# Fitting an antibody Fv to a mixed-charge site on a bacterial acylphosphatase

The site on this bacterial acylphosphatase posed a problem of mixed chemistry. Its helices and loops set acidic and basic side chains close together, among aromatic rings, aliphatic patches and exposed backbone. A binder had to cover the nonpolar surface while finding partners for the polar groups that it shielded from water.

Target: MARRTRNRSEIIARRFVSRQQPTRTQPFVERWRWIIQGQVQGVGFRASCSRRALDMGLKGWVRNLQDGSVEVQAEGPPIALAELRAWCEKGPLGAQVKRVKPCQMPVRGDDWFEVRY

Starting Fv: VH: EVQLLESGGGLVRPGGSLRLSCAASEFTVSSYNMVWVRQAPGKGLEWVSAILRYGGQTYYADSVKSRFTISRDNSKNTLYLQMNSLRAEDTAVYYCARGFGFYEEDDELWGRGTLVTVSS VL: QSVLTQPPSVSAAPGQKVAVSCSGSSSKFRFSFVSWYQQLPGTAPKLLIYDNNKRPSGIPDRFSGSKSGTSATLGITGLQTGDEADYYCGTLEGKPIRYVFGGGTRLTVL

A model of the two together, with the target as the first chain:
Amino acid sequence: MARRTRNRSEIIARRFVSRQQPTRTQPFVERWRWIIQGQVQGVGFRASCSRRALDMGLKGWVRNLQDGSVEVQAEGPPIALAELRAWCEKGPLGAQVKRVKPCQMPVRGDDWFEVRY
Amino acid sequence: EVQLLESGGGLVRPGGSLRLSCAASEFTVSSYNMVWVRQAPGKGLEWVSAILRYGGQTYYADSVKSRFTISRDNSKNTLYLQMNSLRAEDTAVYYCARGFGFYEEDDELWGRGTLVTVSS
Amino acid sequence: QSVLTQPPSVSAAPGQKVAVSCSGSSSKFRFSFVSWYQQLPGTAPKLLIYDNNKRPSGIPDRFSGSKSGTSATLGITGLQTGDEADYYCGTLEGKPIRYVFGGGTRLTVL
Repeated sequence: MARRTRNRSEIIARRFVSRQQPTRTQPFVERWRWIIQGQVQGVGFRASCSRRALDMGLKGWVRNLQDGSVEVQAEGPPIALAELRAWCEKGPLGAQVKRVKPCQMPVRGDDWFEVRY
Repeated sequence: EVQLLESGGGLVRPGGSLRLSCAASEFTVSSYNMVWVRQAPGKGLEWVSAILRYGGQTYYADSVKSRFTISRDNSKNTLYLQMNSLRAEDTAVYYCARGFGFYEEDDELWGRGTLVTVSS
Repeated sequence: QSVLTQPPSVSAAPGQKVAVSCSGSSSKFRFSFVSWYQQLPGTAPKLLIYDNNKRPSGIPDRFSGSKSGTSATLGITGLQTGDEADYYCGTLEGKPIRYVFGGGTRLTVL
């Protein structure tokens, strides 16, 4: 089972989120596709990625690809995206992530995050 | 000690409003995803709402959507639930909780609950 | 909408063991992480198991959790009268984004 240290995401979120910002500032939203390469299927990657994305308020999906890689599409604030990207570089316990190939995508406006088959 | 303390419950007529408060001790509310869970008398647990640490995104159960608003005030280290257009079926003990199924870790924390009664 | 189904009650004698089931109605339950909660009479719920099978600090190892692709199970061995409580399973879902509890199981220790 993957283990997550308690402080890392919380510390980063605190440093980038401020209640001092003007109340009319709209959230800045980006969308990214990450192709996760390595020994990443059959190790709980999709389930763990989905939970972390939901924790971080990110929308999109995670799915296995036929070439053995995992596709993650995530949409939301850049600070949350950086957190999920950093986690994807390691994956859950039992994963061996060799590379994360990023590609910025147009924002879709998804309302949810799901595991796709 | 690390704890959560709810207040603001009470008796209210249908159509009325209440604001629940949840004061946190010895940890910072904005560092965690925070939730409200309720339990009607003699019934099971029902998740009501969440506010996320990242960007303050909010989510609501369908049963309360548009009527309830979750918020936090970081200067007071306090979570709130504004409940409007209250109905008899909203009668419950309301708990605030920290962490709550969003994490892989065992840092979940519950308050003691505060009773809301909606009755004529 | 997803439903987590639990038996309404279970019972066993002190010293024996019991299992409480939690069945997910969603085809995506296999990707969920299940938590278990103990609620003693008149008290707030307490986290008993998280992440399908992990115990928080202070929870004795006679409590255990497991999960298949179709259901989760809370196991309790060496039953004590103080274990008499309501037990809930719960999980986070992503479409729509929400937390879901099972209906609860009342454990009676006879």

All structures, and every gain or loss of binding, were computed rather than measured. Numbering is sequential along each chain, with binder residues labelled heavy or light and all others belonging to the target. Each mutant was built from and compared with the parent, the best design up to that point.

## 1. Heavy Leu52Tyr and light Arg30Asn

Against the target, the form with heavy Leu52Tyr and light Arg30Asn was predicted to perform worse than the parent. In CDR-H2, the leucine had only grazed the stretch from Leu54 to Gly57, whereas the tyrosine lay against Asp55, Met56 and Gly57. In CDR-L1, the asparagine removed a positive charge near Arg46 but found no lasting partner.

The pose shifted, and heavy Gln57 and light Phe33 lost their packing with Gly57 and Ser48, respectively. The larger ring may have displaced its neighbours, but neither replacement was isolated. Both were dropped.

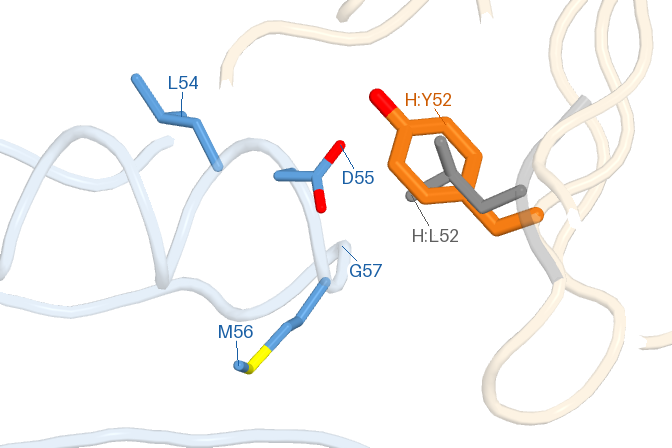
Heavy Leu52Tyr beside target Leu54, Asp55, Met56 and Gly57, with the old side chain gray, the new one orange and target residues blue. Dashes in these pictures mark polar contacts in a single prediction; the discussion ignores those that don't recur across predictions.

## 2. Heavy Leu52Tyr and heavy Gln57Glu

With heavy Leu52Tyr and heavy Gln57Glu engineered in, the Fv was a far looser predicted partner. The tyrosine again covered Asp55 to Gly57, now with a hydrogen bond to the Leu54 backbone. Heavy Gln57 had rested against Gly57 and hydrogen-bonded to its backbone, while the glutamate instead formed a salt bridge with Lys59.

As the pose shifted, hydrogen bonds from heavy Asn33 to Asp55, light Lys28 to Val115 and light Gly94 to Phe113 were lost. The new contacts apparently did not repay those losses, and the parent was kept.

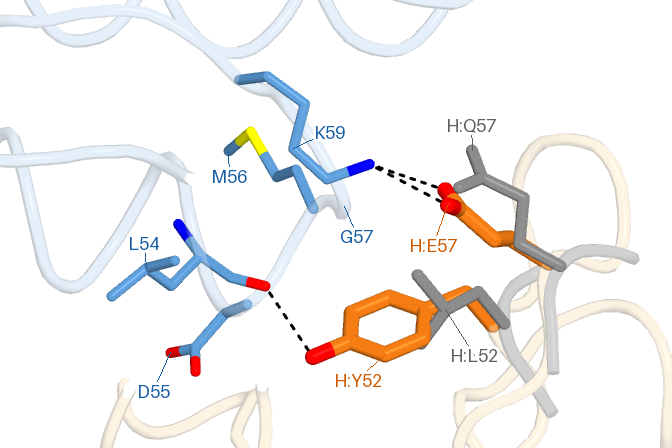
Heavy Leu52Tyr and Gln57Glu near target Leu54 to Gly57 and Lys59, with the old binder laid onto the new pose.

## 3. Light Lys95Phe

Carrying light Lys95Phe, the binder was expected to bind worse than the parent. This CDR-L3 lysine had leaned against Trp112 and paired with Glu114. The phenylalanine settled among Trp32, Pro78, Leu81, Ala82 and Arg85 in a different pose. An uncharged ring cannot replace a salt bridge, which may have helped hold the loop in place. The replacement was discarded.

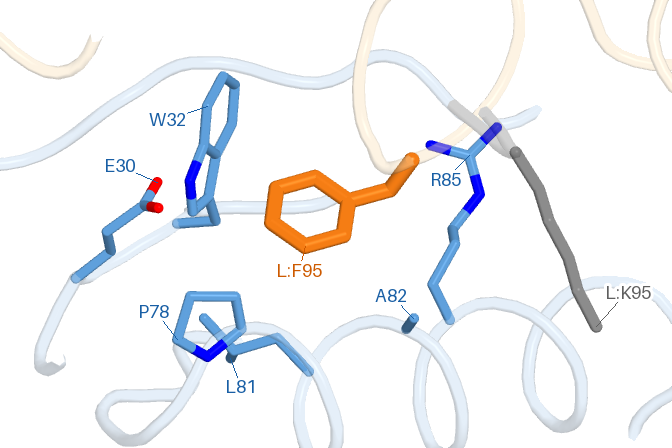
Light Lys95Phe among target Trp32, Pro78, Leu81, Ala82 and Arg85, with the old binder superimposed on the new pose.

## 4. Heavy Tyr103Thr and light Lys95Arg

Following heavy Tyr103Thr and light Lys95Arg, predicted affinity increased over the parent's. In CDR-H3, the tyrosine's packing against Asp55 gave way to a backbone hydrogen bond between the threonine and Arg51. The arginine preserved the lysine's Trp112 contact and Glu114 salt bridge and added packing along Glu114, although it approached the like charge of Arg116.

Less bulk beside the helix or a broader cationic group at Glu114 could have helped, and their shares could not be separated. Both replacements entered the new parent.

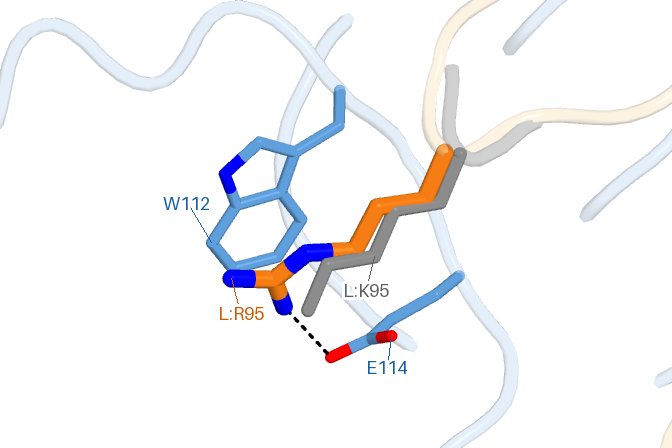
Light Lys95Arg beside target Trp112 and Glu114.

## 5. Light Phe31Tyr and light Ile97Phe

The form with light Phe31Tyr and light Ile97Phe performed far worse than the parent in the predictions. The tyrosine retained the ring's contacts with Arg46, Ala47, Val115 and Tyr117 and gained a hydrogen bond to Arg46. Light Ile97 had fitted among Leu54, Lys59 and Trp112, but phenylalanine kept only Leu54.

Light Lys28 also lost its hold on Glu114, Val115 and Tyr117. That broad loss near the target's C-terminus probably outweighed the added bond, and neither replacement was retained.

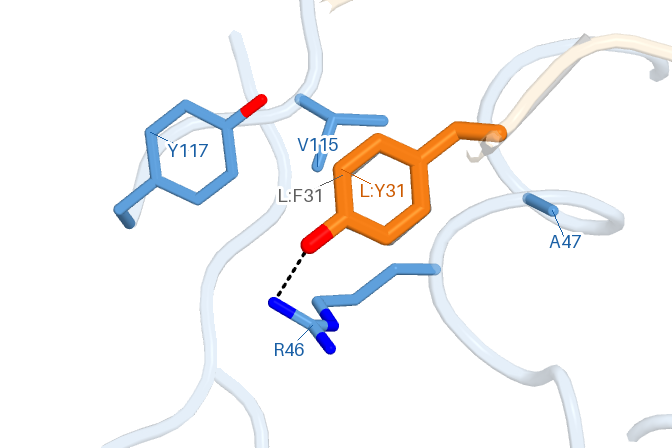
Light Phe31Tyr with target Arg46, Ala47, Val115 and Tyr117.

## 6. Heavy Gln57Ser

Introducing heavy Gln57Ser gave the target a far looser modelled partner. In this parent, the glutamine touched Gly57 and hydrogen-bonded to both its backbone and Lys59. Serine made no stable contact, presumably because it was too short. The pose shifted, and light Ser27 and Lys28 parted from Tyr117, so the effect reached the other chain. Glutamine stayed.

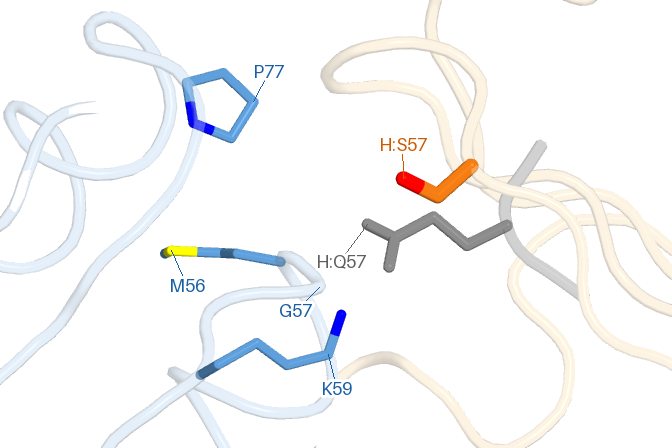
Heavy Gln57Ser near target Met56, Gly57, Lys59 and Pro77.

## 7. Heavy Tyr59Arg and light Arg95Val

Carrying heavy Tyr59Arg and light Arg95Val, the Fv was predicted to bind worse than the parent. Heavy position 59 exchanged aromatic packing against target Lys59 for a salt bridge with Glu30. Light position 95 left Trp112 and Glu114 for Ala82 and Arg85.

The Fv docked differently, as in mutant 3, which suggested a role for the lost light-chain cation. Placing an arginine beside target Lys59 could also have contributed. The parent was unchanged.

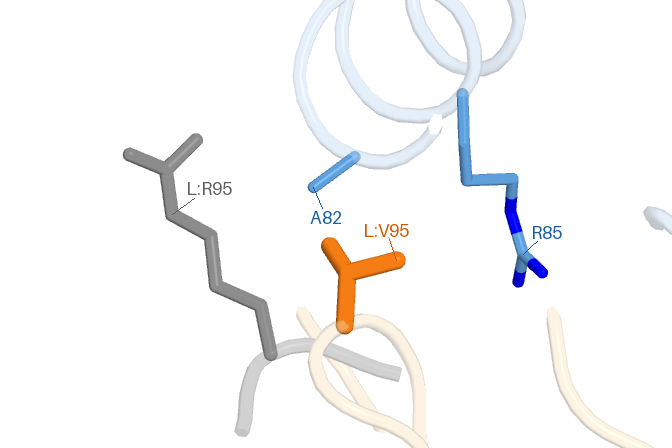
Light Arg95Val beside target Ala82 and Arg85, with the old binder overlaid on the new pose.

## 8. Light Gly94Val and light Ile97Val

After light Gly94Val and light Ile97Val, computed affinity fell far below the parent's. Light Gly94 had made a backbone-to-backbone hydrogen bond with Phe113, and light Ile97 had contacted Leu54, Lys59 and Trp112. The mutant could not be placed reliably, so no new contacts could explain the result. A branched side chain might have crowded the glycine's position, or the shorter valine might have underfilled the isoleucine's. Both were rejected.

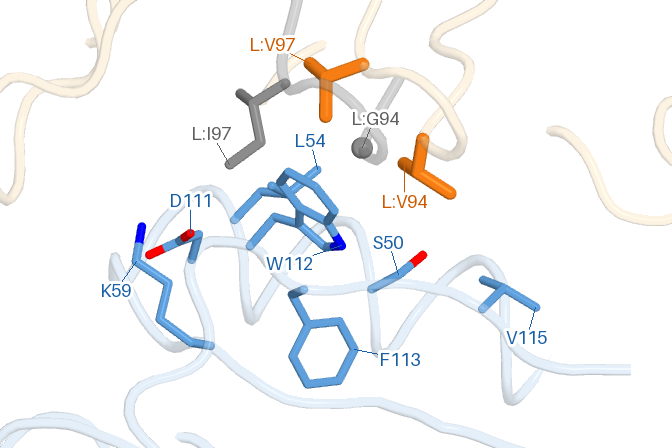
Light Gly94Val and Ile97Val with target residues including Leu54, Lys59, Trp112 and Phe113.

## 9. Heavy Thr103Ser

Against the target, the heavy Thr103Ser form was predicted to outperform the parent. The threonine's backbone hydrogen bond to Arg51 disappeared, and the serine merely brushed Arg51 and Asp55. These contacts did not explain the gain, although removing the branching methyl group may have eased the conformation of CDR-H3. This mutant became the parent.

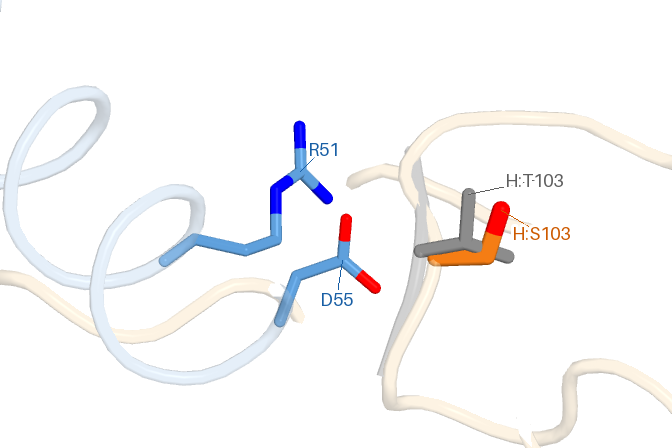
Heavy Thr103Ser beside target Arg51 and Asp55.

## 10. Heavy Gln57Glu and heavy Ser103Thr

With heavy Gln57Glu and heavy Ser103Thr built in, the Fv was expected to be a far looser partner. The glutamate again paired with Lys59 and gave up the glutamine's contacts with Gly57. Threonine, like serine, only skimmed Arg51 and Asp55, while heavy Phe102 gained contact with Asp55.

Reversing the previous replacement probably accounted for part of the decline. The glutamate was also suspect because a carboxylate, unlike an amide, cannot donate a hydrogen bond to a backbone carbonyl. Neither was carried forward.

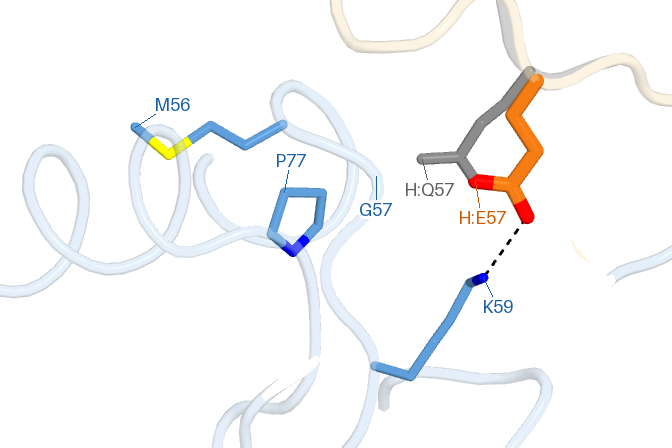
Heavy Gln57Glu near target Met56, Gly57, Lys59 and Pro77.

## 11. Light Lys28Trp

Bearing light Lys28Trp, the binder was modelled as binding worse than the parent. The CDR-L1 lysine had combined a Glu114 salt bridge, a hydrogen bond to the Val115 backbone and packing against Tyr117. The tryptophan instead lay against Ser50, Leu54 and Glu114. Heavy Arg53 gained a salt bridge with Asp55 and heavy Phe102 met Leu54 and Asp55, but these gains seemingly fell short of what the lysine supplied. Lysine was retained.

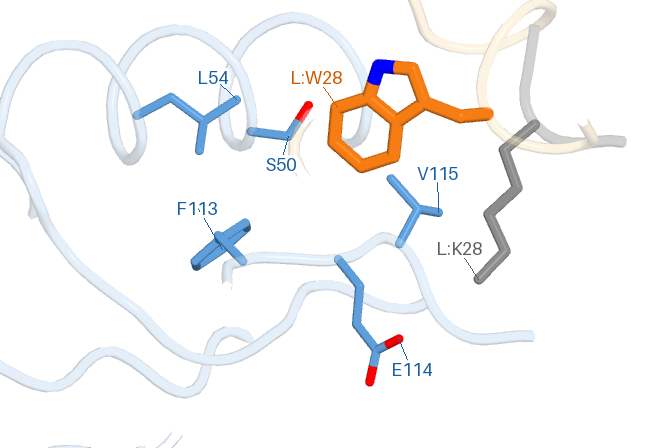
Light Lys28Trp with target Ser50, Leu54, Glu114 and Val115, with the old binder laid onto the new pose.

## 12. Heavy Glu104Gln

Following heavy Glu104Gln, predicted affinity decreased relative to the parent. The CDR-H3 glutamate had nestled against Arg51 and Arg52, forming a salt bridge with the latter. Glutamine kept only the Arg51 contact. Because the side chains are nearly the same size, the loss most likely reflected the missing negative charge beside this basic stretch of helix. Glutamate stayed.

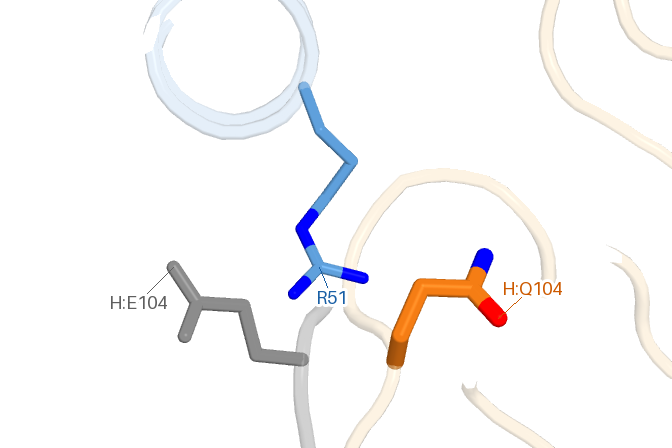
Heavy Glu104Gln beside target Arg51, with the old binder superimposed on the new pose.

## 13. Light Arg95Gly

The light Arg95Gly form was computed to perform far worse than the parent. The Trp112 and Glu114 contacts vanished, and the glycine scarcely reached Ala82 in a different pose. Every mutant with an uncharged residue here had docked differently, consistent with a long cation anchoring CDR-L3. Glycine may also have made the loop more flexible, and it was not kept.

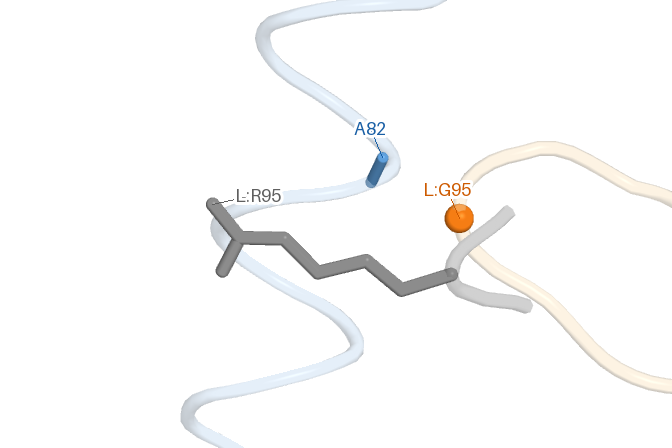
Light Arg95Gly near target Ala82, with the old binder overlaid on the new pose.

## 14. Heavy Glu104Ser and light Phe31Tyr

Engineering in heavy Glu104Ser and light Phe31Tyr made the Fv a far looser predicted partner. The serine stayed against Arg51 and hydrogen-bonded to Asp55, but the Arg52 salt bridge was gone. The tyrosine touched and hydrogen-bonded to Tyr117 while leaving Arg46, Ala47 and Val115.

In the shifted pose, light Arg95 gained a salt bridge with Asp111, but heavy Asn33, Tyr54 and Gln57 lost hydrogen bonds to Asp55, Glu83 and Lys59, respectively. Either replacement could have driven the decline, and the parent stood.

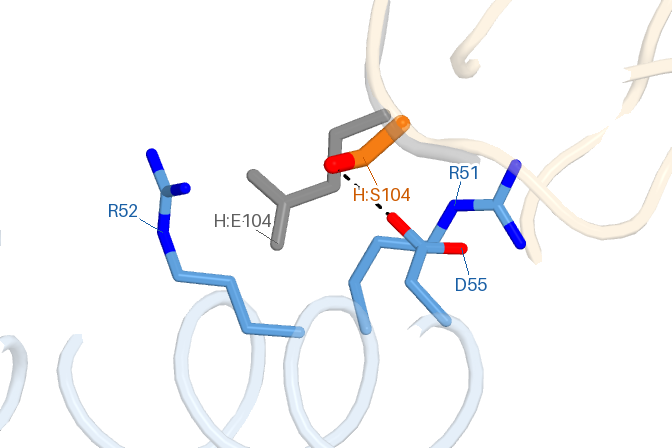
Heavy Glu104Ser with target Arg51, Arg52 and Asp55, with the old binder laid onto the new pose.

## The final design

The best design was mutant 9, which differed from the start by heavy Tyr103Ser and light Lys95Arg. It was predicted to bind far better than the starting Fv, and its interface was modelled with confidence.

Final Fv: VH: EVQLLESGGGLVRPGGSLRLSCAASEFTVSSYNMVWVRQAPGKGLEWVSAILRYGGQTYYADSVKSRFTISRDNSKNTLYLQMNSLRAEDTAVYYCARGFGFSEEDDELWGRGTLVTVSS VL: QSVLTQPPSVSAAPGQKVAVSCSGSSSKFRFSFVSWYQQLPGTAPKLLIYDNNKRPSGIPDRFSGSKSGTSATLGITGLQTGDEADYYCGTLEGRPIRYVFGGGTRLTVL

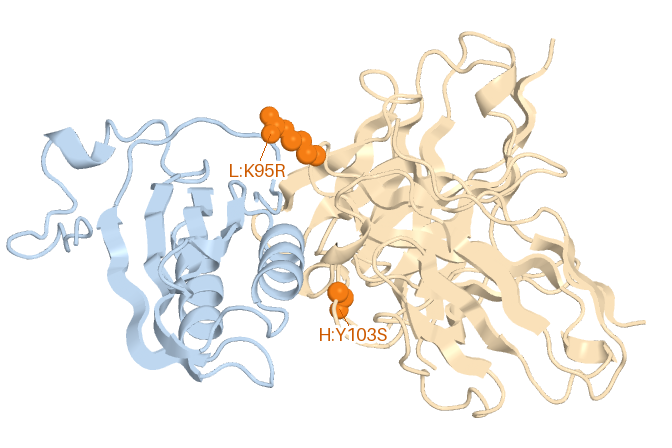
The final complex, with the target pale blue, the binder pale orange and the side chains of heavy Tyr103Ser and light Lys95Arg as orange spheres.

## What this target wants from a binder

On the light chain, the predictions favored long cations facing Glu114, with lysine at 28 and arginine or lysine at 95, whose carbon stems also met Tyr117 and Trp112. The best design kept light Phe31 and Phe33 around Ala47, light Asp51 paired with Arg51, light Leu92 and Ile97 against Leu54, and light Gly94 at the Phe113 backbone.

On the heavy chain, they favored a long neutral amide at 57 to reach Gly57 and Lys59, a carboxylate at 104 for Arg52, and small, unbranched serine at 103. Heavy Asn33, Tyr54 and Tyr59 completed the interface at Asp55, Glu83 and Lys59.

The predictions argued against removing the charge at light 28, light 95 or heavy 104, and against shortening heavy 57. Tyrosine at heavy 52 or light 31, glutamate at heavy 57, and replacements at light 94 or 97 also fared poorly, though only ever as part of double mutants. A new hydrogen bond or salt bridge was generally a poor predicted trade when it cost established contacts elsewhere.